# Reading a minibinder interface with cyp3, mutation by mutation

Our target is the peptidyl-prolyl cis-trans isomerase cyp3 from Schizosaccharomyces pombe.

Target sequence: MSTEPVVFMDIAIDGRLLGRIKIRLFSSIVPKTAENFRQFCTGETLGVNQKPIGYKNSTFHRIIQGFMIQGGDFVSGDGTGSATIFNSRTFPDENFTLKHDRPGLLSMANAGKDSNGCQFFITTVPCDFLDGKHVVFGEVIEGYDIVKEIESTPVGANSRPKSNVAIVECGEM

Starting minibinder sequence: MTKAEKNKALLQILLILKYVESSGEFDKLYEKVAKKRGEAENDEDIEKIEITKELILKYLDKYAKKYKDIKVLREKFLEILKR

Computed backbone of the complex, before any changes:
């Protein structure tokens, strides 16, 4: 079906707008994982203070050129944070049907088996060594050049970008 | 490849091996190479890791049998070793 959700992220580096990344979510294959990501894009999930929580104003905090860019930690901003739409800190690996077989795939970061939260990464190469360990749930359908620009950002310790790489706006198309 | 390109490629390979091989050996090696790249030092870091070269190649050989994308990394590593 051509009706899979499409979400977007507008990216700025140190306040300079790069443009929009559009992402198709594979909701027919991984409906729970896709819905978790979609709601953090729209901001329809409320936190304990009754304000939206999600990816708006969060950063890509870990960049490994030749591998992937990682973000989505709107809790801590450093890779230690986790949240889900399911009233839990984590949720189970939904399935491993989709493989890391090309650049531009979205996949869930985790801390081992059944530890999906809010953090995600976007591949910039094929990564079959991740298959069966990380849940692939989407693909970049527009703006991959922006992913490559993020990937080229200089990094320091722990692969943290030296610039502020932020999602300044996000939502559903 | 320039020495800067070789060091960048080495960091990528070490990080992927760190992920695939959970023994902890590549954690320390990755941090050592990353620290030297971040400091304004010369580009002799690859030459200083000769014993580590054998370890890296051992695990690249091991995982290249299972993962074609690690076979690609193995060829990249062999290119790094050339002068």
């Amino acid at each position: 079906m051509s009706t899979e959700p499409v979400v977007f992220m507008d990216i700025a580096i140190d306040g300079r707008l790069l443009g929009r990344i559009k992402i198709r979510l594979f909701s027919s294959i991984v409906p729970k994982t896709a819905e978790n990501f979609r709601q953090f894009c729209t901001g329809e999930t409320l936190g304990v203070n009754q304000k939206p929580i999600g990816y708006k104003n969060s950063t890509f905090h870990r960049i490994i050129q030749g591998f992937m860019i990682q973000g989505g930690d709107f809790v801590s901003g450093d890779g230690t944070g986790s949240a889900t739409i399911f009233n839990s800190r984590t949720f189970p690996d939904e399935n491993f049907t989709l493989k890391h077989d090309r650049p531009g795939l979205l996949s869930m970061a985790n801390a081992g088996k059944d530890s999906n939260g809010c953090q995600f990464f976007i591949t910039t190469v094929p990564c079959d060594f991740l298959d069966g360990k990380h849940v692939v749930f989407g693909e970049v359908i527009e703006g991959y050049d922006i992913v490559k620009e993020i990937e080229s950002t200089p990094v320091g310790a722990n692969s943290r970008p030296k610039s502020n790489v932020a999602i300044v706006e996000c939502g559903e198309m | 490849m320039t020495k800067a390109e070789k060091n960048k490629a080495l960091l990528q390979i070490l990080l992927i091996l760190k992920y695939v091989e959970s023994s902890g050996e590549f954690d320390k090696l990755y941090e050592k190479v990353a620290k030297k790249r971040g400091e304004a030092e010369n580009d002799e870091d690859i030459e200083k890791i000769e014993i580590t070269k054998e370890l890296i190649l051992k695990y690249l050989d091991k995982y290249a049998k299972k993962y074609k994308d690690i076979k690609v990394l193995r060829e990249k590593f062999l290119e790094i070793l050339k002068r």

Every structure here is predicted, and every change in binding comes from a computational assessment of those structures, with nothing measured.

## The binder's first helix and loops

We begin with Y to H at position 67, in a binder loop. This is predicted to destabilize the complex, so the starting design remains the running best. Histidine offers a smaller, more polar ring, but neither design can be placed reliably on the target, leaving us no contacts to interpret.

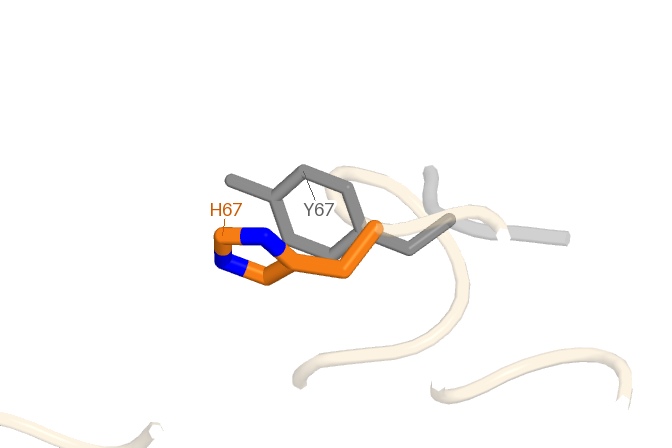
Y to H at position 67, with the old side chain gray and the new one orange; target residues, blue in close-ups, are too distant to appear here. Only one of the repeated predictions is pictured each time, with dashes for its possible hydrogen bonds; some don't hold up in repeat predictions, and the text doesn't count them.

Next comes Y to F at position 19, in the binder's first helix, which is also predicted to destabilize the complex. The mutation removes only a hydroxyl, suggesting that this group is useful, although the binding geometry is still uncertain. We keep tyrosine.

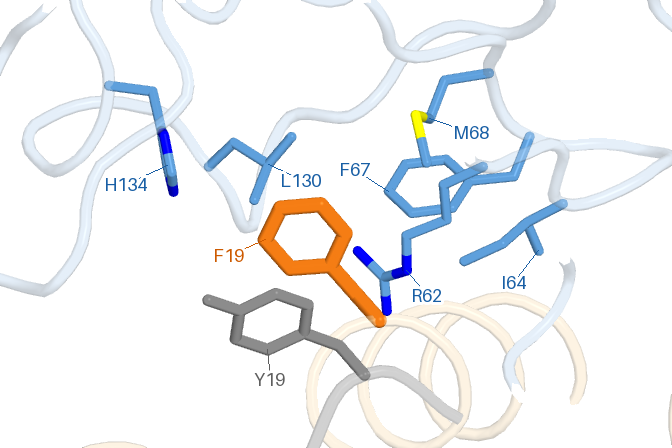
Y to F at position 19, with target residues R62, I64, F67, M68, L130 and H134.

In the same helix, L to V at position 15 leaves predicted stability about where it was. The side chain gets shorter, no dependable arrangement emerges, and leucine stays.

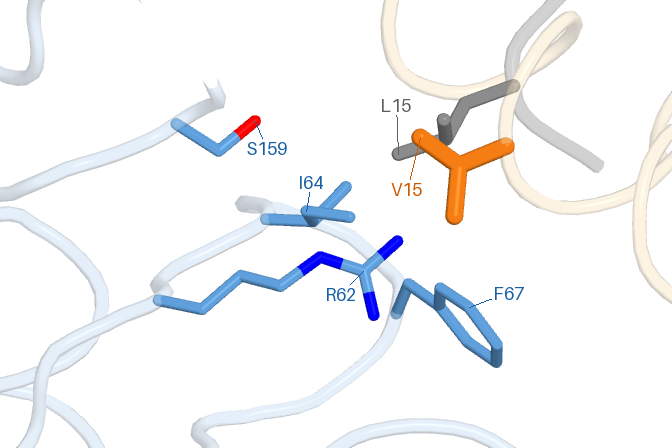
L to V at position 15, with target residues R62, I64, F67 and S159.

Now take R to Q at position 83, the binder's C-terminal residue. It is predicted to stabilize the complex greatly and gives us a new running best, with a pose clear enough to read. Yet Q83 makes no lasting contact with the target. Removing a positive charge might act indirectly, but the contacts do not explain the gain.

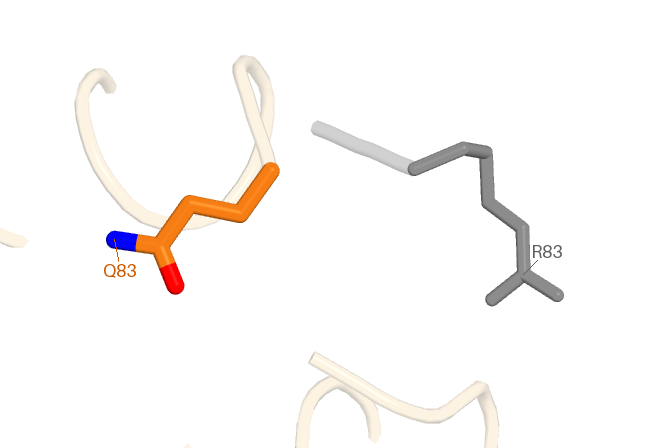
R to Q at position 83, with no target residue near enough to draw.

## Around the target's D128 and Q65

At the start of the binder's fifth helix, D to F at position 69 is predicted to destabilize the complex severely. The aspartate rests against the target from P126 to F129 and hydrogen-bonds to the backbone of C127 and D128, despite sharing D128's negative charge. With phenylalanine, the binder loses its well-defined placement, perhaps because the ring is too bulky here. We set it aside.

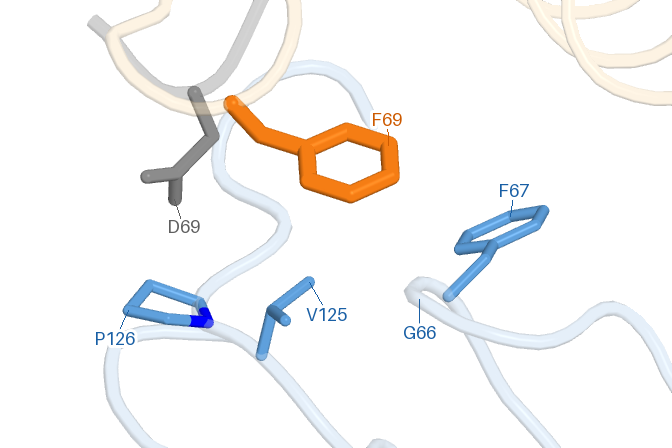
D to F at position 69, with target residues G66, F67, V125 and P126.

Back in the first helix, Q to L at position 12 makes little difference to predicted stability. Glutamine touches the target's Q65 and hydrogen-bonds to its backbone, whereas leucine meets the target's F129 in a different pose. Similar outcomes can therefore hide different geometries. Glutamine stays.

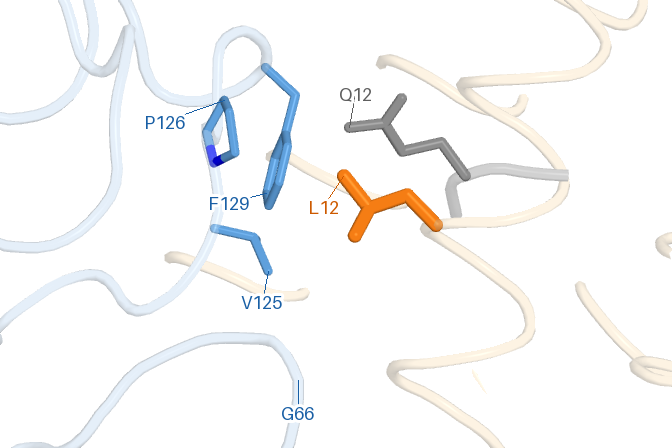
Q to L at position 12, with target residues G66, V125, P126 and F129.

What about Q to N at position 12? This step is predicted to stabilize the complex substantially, and we carry it forward. Asparagine preserves the hydrogen bond to the target's Q65 backbone, while its packing shifts to I64. Being one methylene shorter, it may fit an amide more neatly against this stretch.

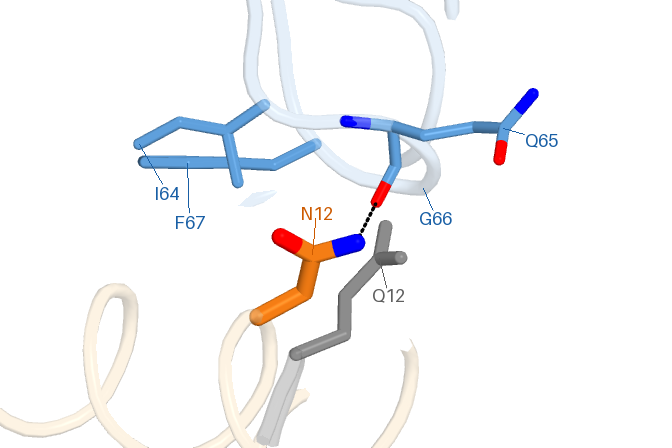
Q to N at position 12, with target residues I64, Q65, G66 and F67.

From there, N to R at position 12 is predicted to destabilize the complex sharply. A long, charged side chain replaces the compact amide beside the target's I64 and Q65, and the docking becomes too uncertain to show what goes wrong. We retain N12.

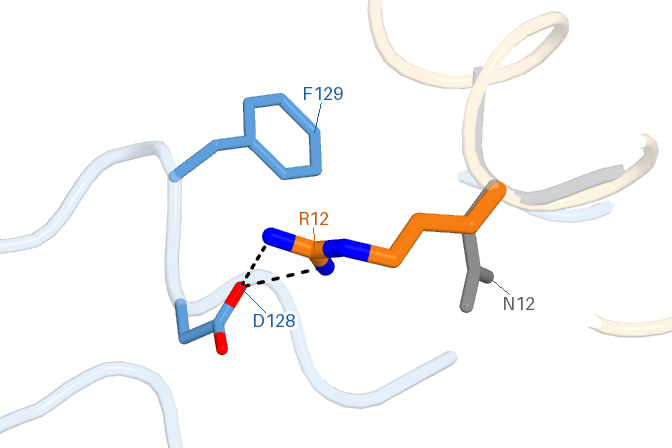
N to R at position 12, with target residues D128 and F129.

Returning to the fifth helix, we have D to S at position 69. The mutation is predicted to stabilize the complex, and it joins the running best. Serine still lies against the target's C127 and F129, keeps the backbone-mediated hydrogen bonds with D128, and adds one to D128's side chain. A likely benefit is that two negative charges no longer face each other.

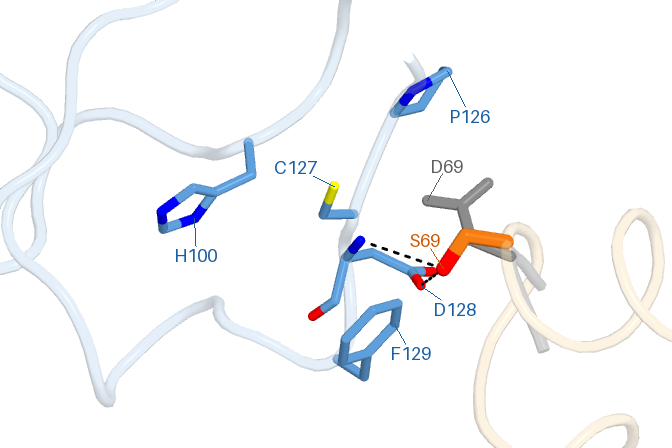
D to S at position 69, with target residues H100, P126, C127, D128 and F129.

With S69 in place, we revisit N to R at position 12. This time, predicted stability hardly moves. Arginine lies along the target's I64 and Q65 without asparagine's hydrogen bond. Elsewhere, binder Y19 gains a hydrogen bond from its backbone to target K133, and binder S69 gains one to the target's P126 backbone.

Only position 69 separates the two arginine variants, so tolerance at one site appears to depend on the other. N12 stays.

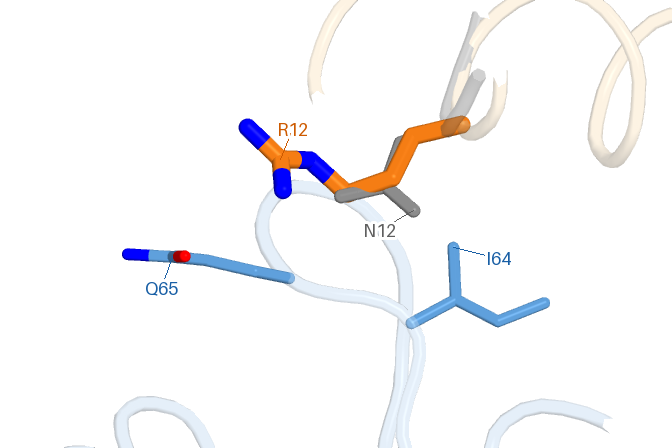
N to R at position 12, with target residues I64 and Q65.

## Around the target's F129 and V155

In the binder's loop, Y to W at position 67 is predicted to be roughly neutral. Both rings sit against the target's D128 and F129, and binder S69 picks up hydrogen bonds to the target backbone at P126 and C127 without a net benefit. Recalling histidine, we might infer a preference for a large aromatic surface. We keep Y67.

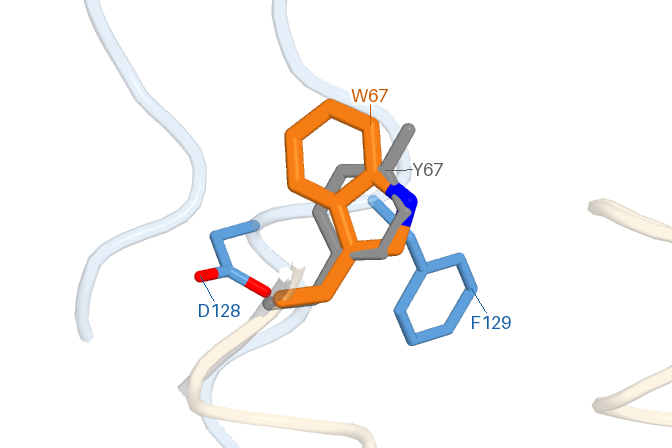
Y to W at position 67, with target residues D128 and F129.

Over in the second helix, R to F at position 37 is predicted neither to stabilize nor to destabilize the complex appreciably. Arginine hydrogen-bonds to the target's V155 backbone and leans on G156, while phenylalanine finds no consistent partner. Those contacts may contribute little, or a new hydrogen bond from binder Y19's backbone to target K133 may compensate. R37 remains.

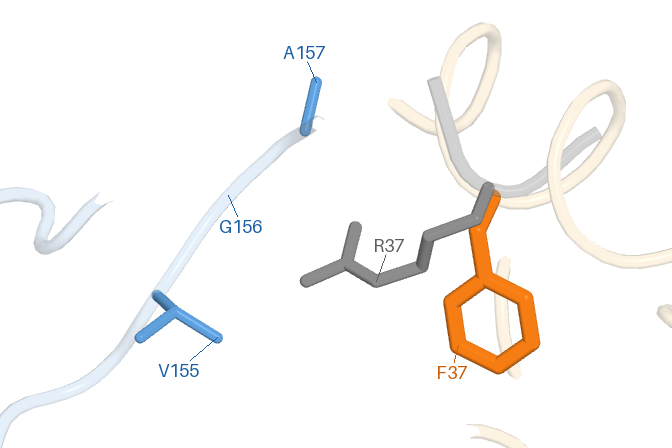
R to F at position 37, with target residues V155, G156 and A157.

Now consider S to A at position 69, which leaves the modelled complex about as stable as before. Alanine loses the hydroxyl's hydrogen bonds but still touches the target's C127 and F129, and its backbone still bonds to D128. Serine's advantage over aspartate therefore probably comes from shedding the charge while staying small. We continue with serine.

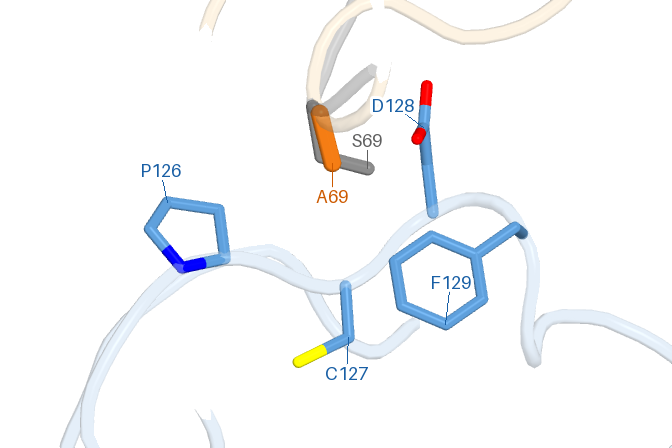
S to A at position 69, with target residues P126, C127, D128 and F129.

The next step pairs K to Y at position 68 with I to V at position 70, both in the fifth helix. Together they are predicted to destabilize the complex greatly, and neither is kept. Position 68 retains its backbone hydrogen bond to target D128, but valine only grazes the F129 ring that isoleucine packs against.

Distant contacts shift too. Binder N12 moves its packing from target I64 to Q65, binder Y19 trades target L130 for R62 and I64, and binder R37 loses its bond to the target's V155 backbone. Looser packing on F129 is a plausible cause, but we cannot separate the two mutations.

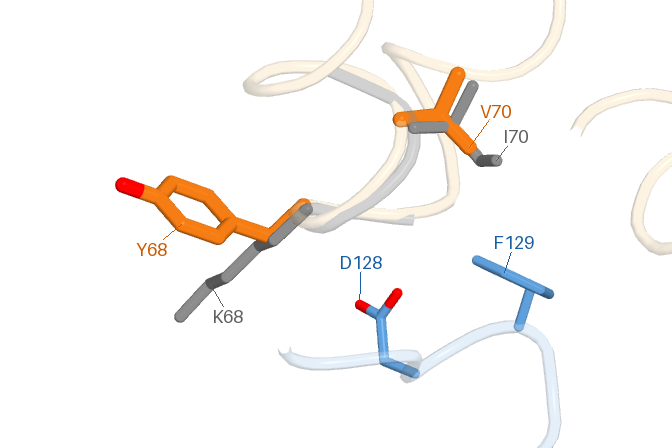
K to Y at position 68 and I to V at position 70, with target residues D128 and F129.

On its own, K to N at position 68 has essentially no effect on predicted stability. The backbone bond to target D128 survives, and binder S69 adds bonds to the target backbone at P126 and C127. Lysine stays, though its side chain seems dispensable. Whether a bulky tyrosine alone would be tolerated remains open.

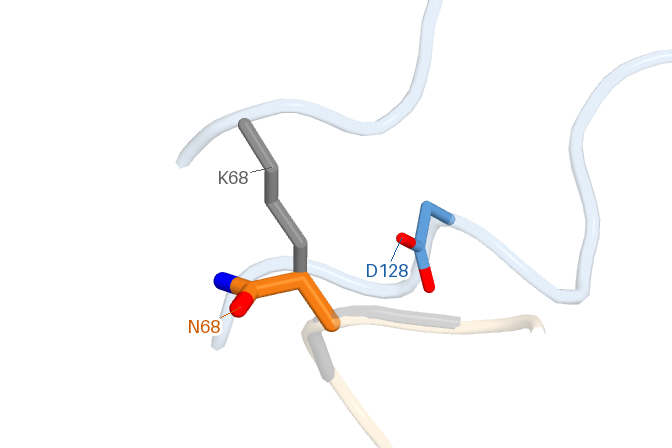
K to N at position 68, with target residue D128.

## The target's loops at N158 and F67

In the binder's second helix, we combine A to L at position 34 with G to N at position 38. The pair is predicted to stabilize the complex slightly, and both enter the running best. Neither residue at position 34 engages the target consistently. At position 38, glycine merely brushes the target's A157, whereas asparagine packs against it and hydrogen-bonds to both the backbone and side chain of N158. These contacts may help, but so might leucine within the binder, and neither mutation is tested alone.

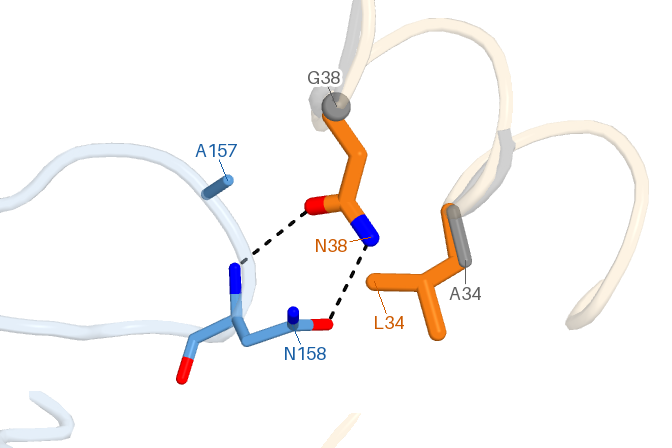
A to L at position 34 and G to N at position 38, with target residues A157 and N158.

In the first helix, I to V at position 16 leaves predicted stability much the same. Both side chains reach the target's F67 and F129, suggesting that a slightly smaller hydrophobic group suffices here. We keep isoleucine.

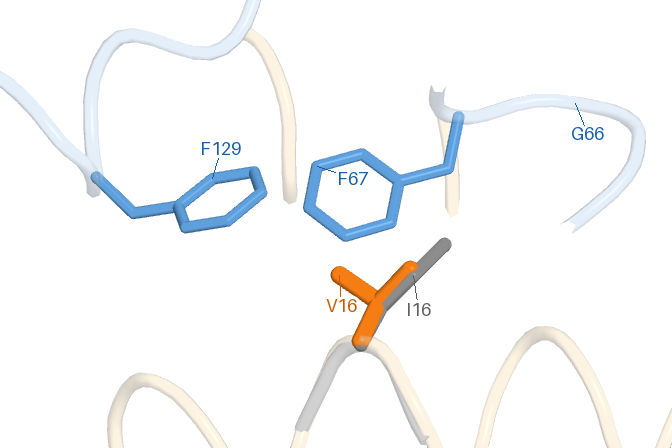
I to V at position 16, with target residues G66, F67 and F129.

## The interface as a whole

The best design overall carries N12, L34, N38, S69 and Q83. Relative to the start, these mutations together are predicted to stabilize the complex greatly.

Final minibinder sequence: MTKAEKNKALLNILLILKYVESSGEFDKLYEKVLKKRNEAENDEDIEKIEITKELILKYLDKYAKKYKSIKVLREKFLEILKQ

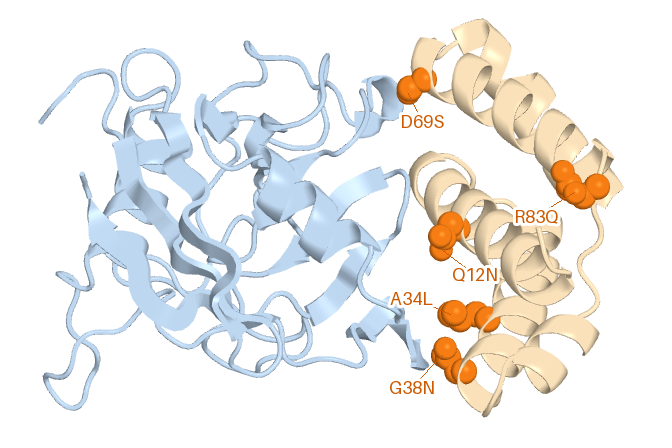
The final complex, with the target pale blue, the binder pale orange and side chains that differ from the start as orange spheres.

So what does cyp3 want from a binder? The predictions favor hydrophobic cover for the target's F129, supplied by binder I16, Y19, V20, Y67 and I70, with binder L15 against target I64. They favor a large aromatic at position 67 and tyrosine at position 19, whose hydrogen bond to target R62 may explain why phenylalanine fares worse.

Around that patch, they favor compact side chains: asparagine at position 12 for the target's Q65 backbone, and a small, uncharged residue at position 69, where the binder backbone at 68 and 69 meets target D128. Asparagine at position 38, reaching target N158, is slightly favored in combination with binder L34. Away from the interface, glutamine is strongly preferred to arginine at position 83, for unclear reasons.

The predictions argue against negative charge or a bulky ring at position 69, histidine at 67, and tyrosine at 68 paired with valine at 70. Arginine at position 12 is a risk, since its predicted effect depends on the rest of the interface.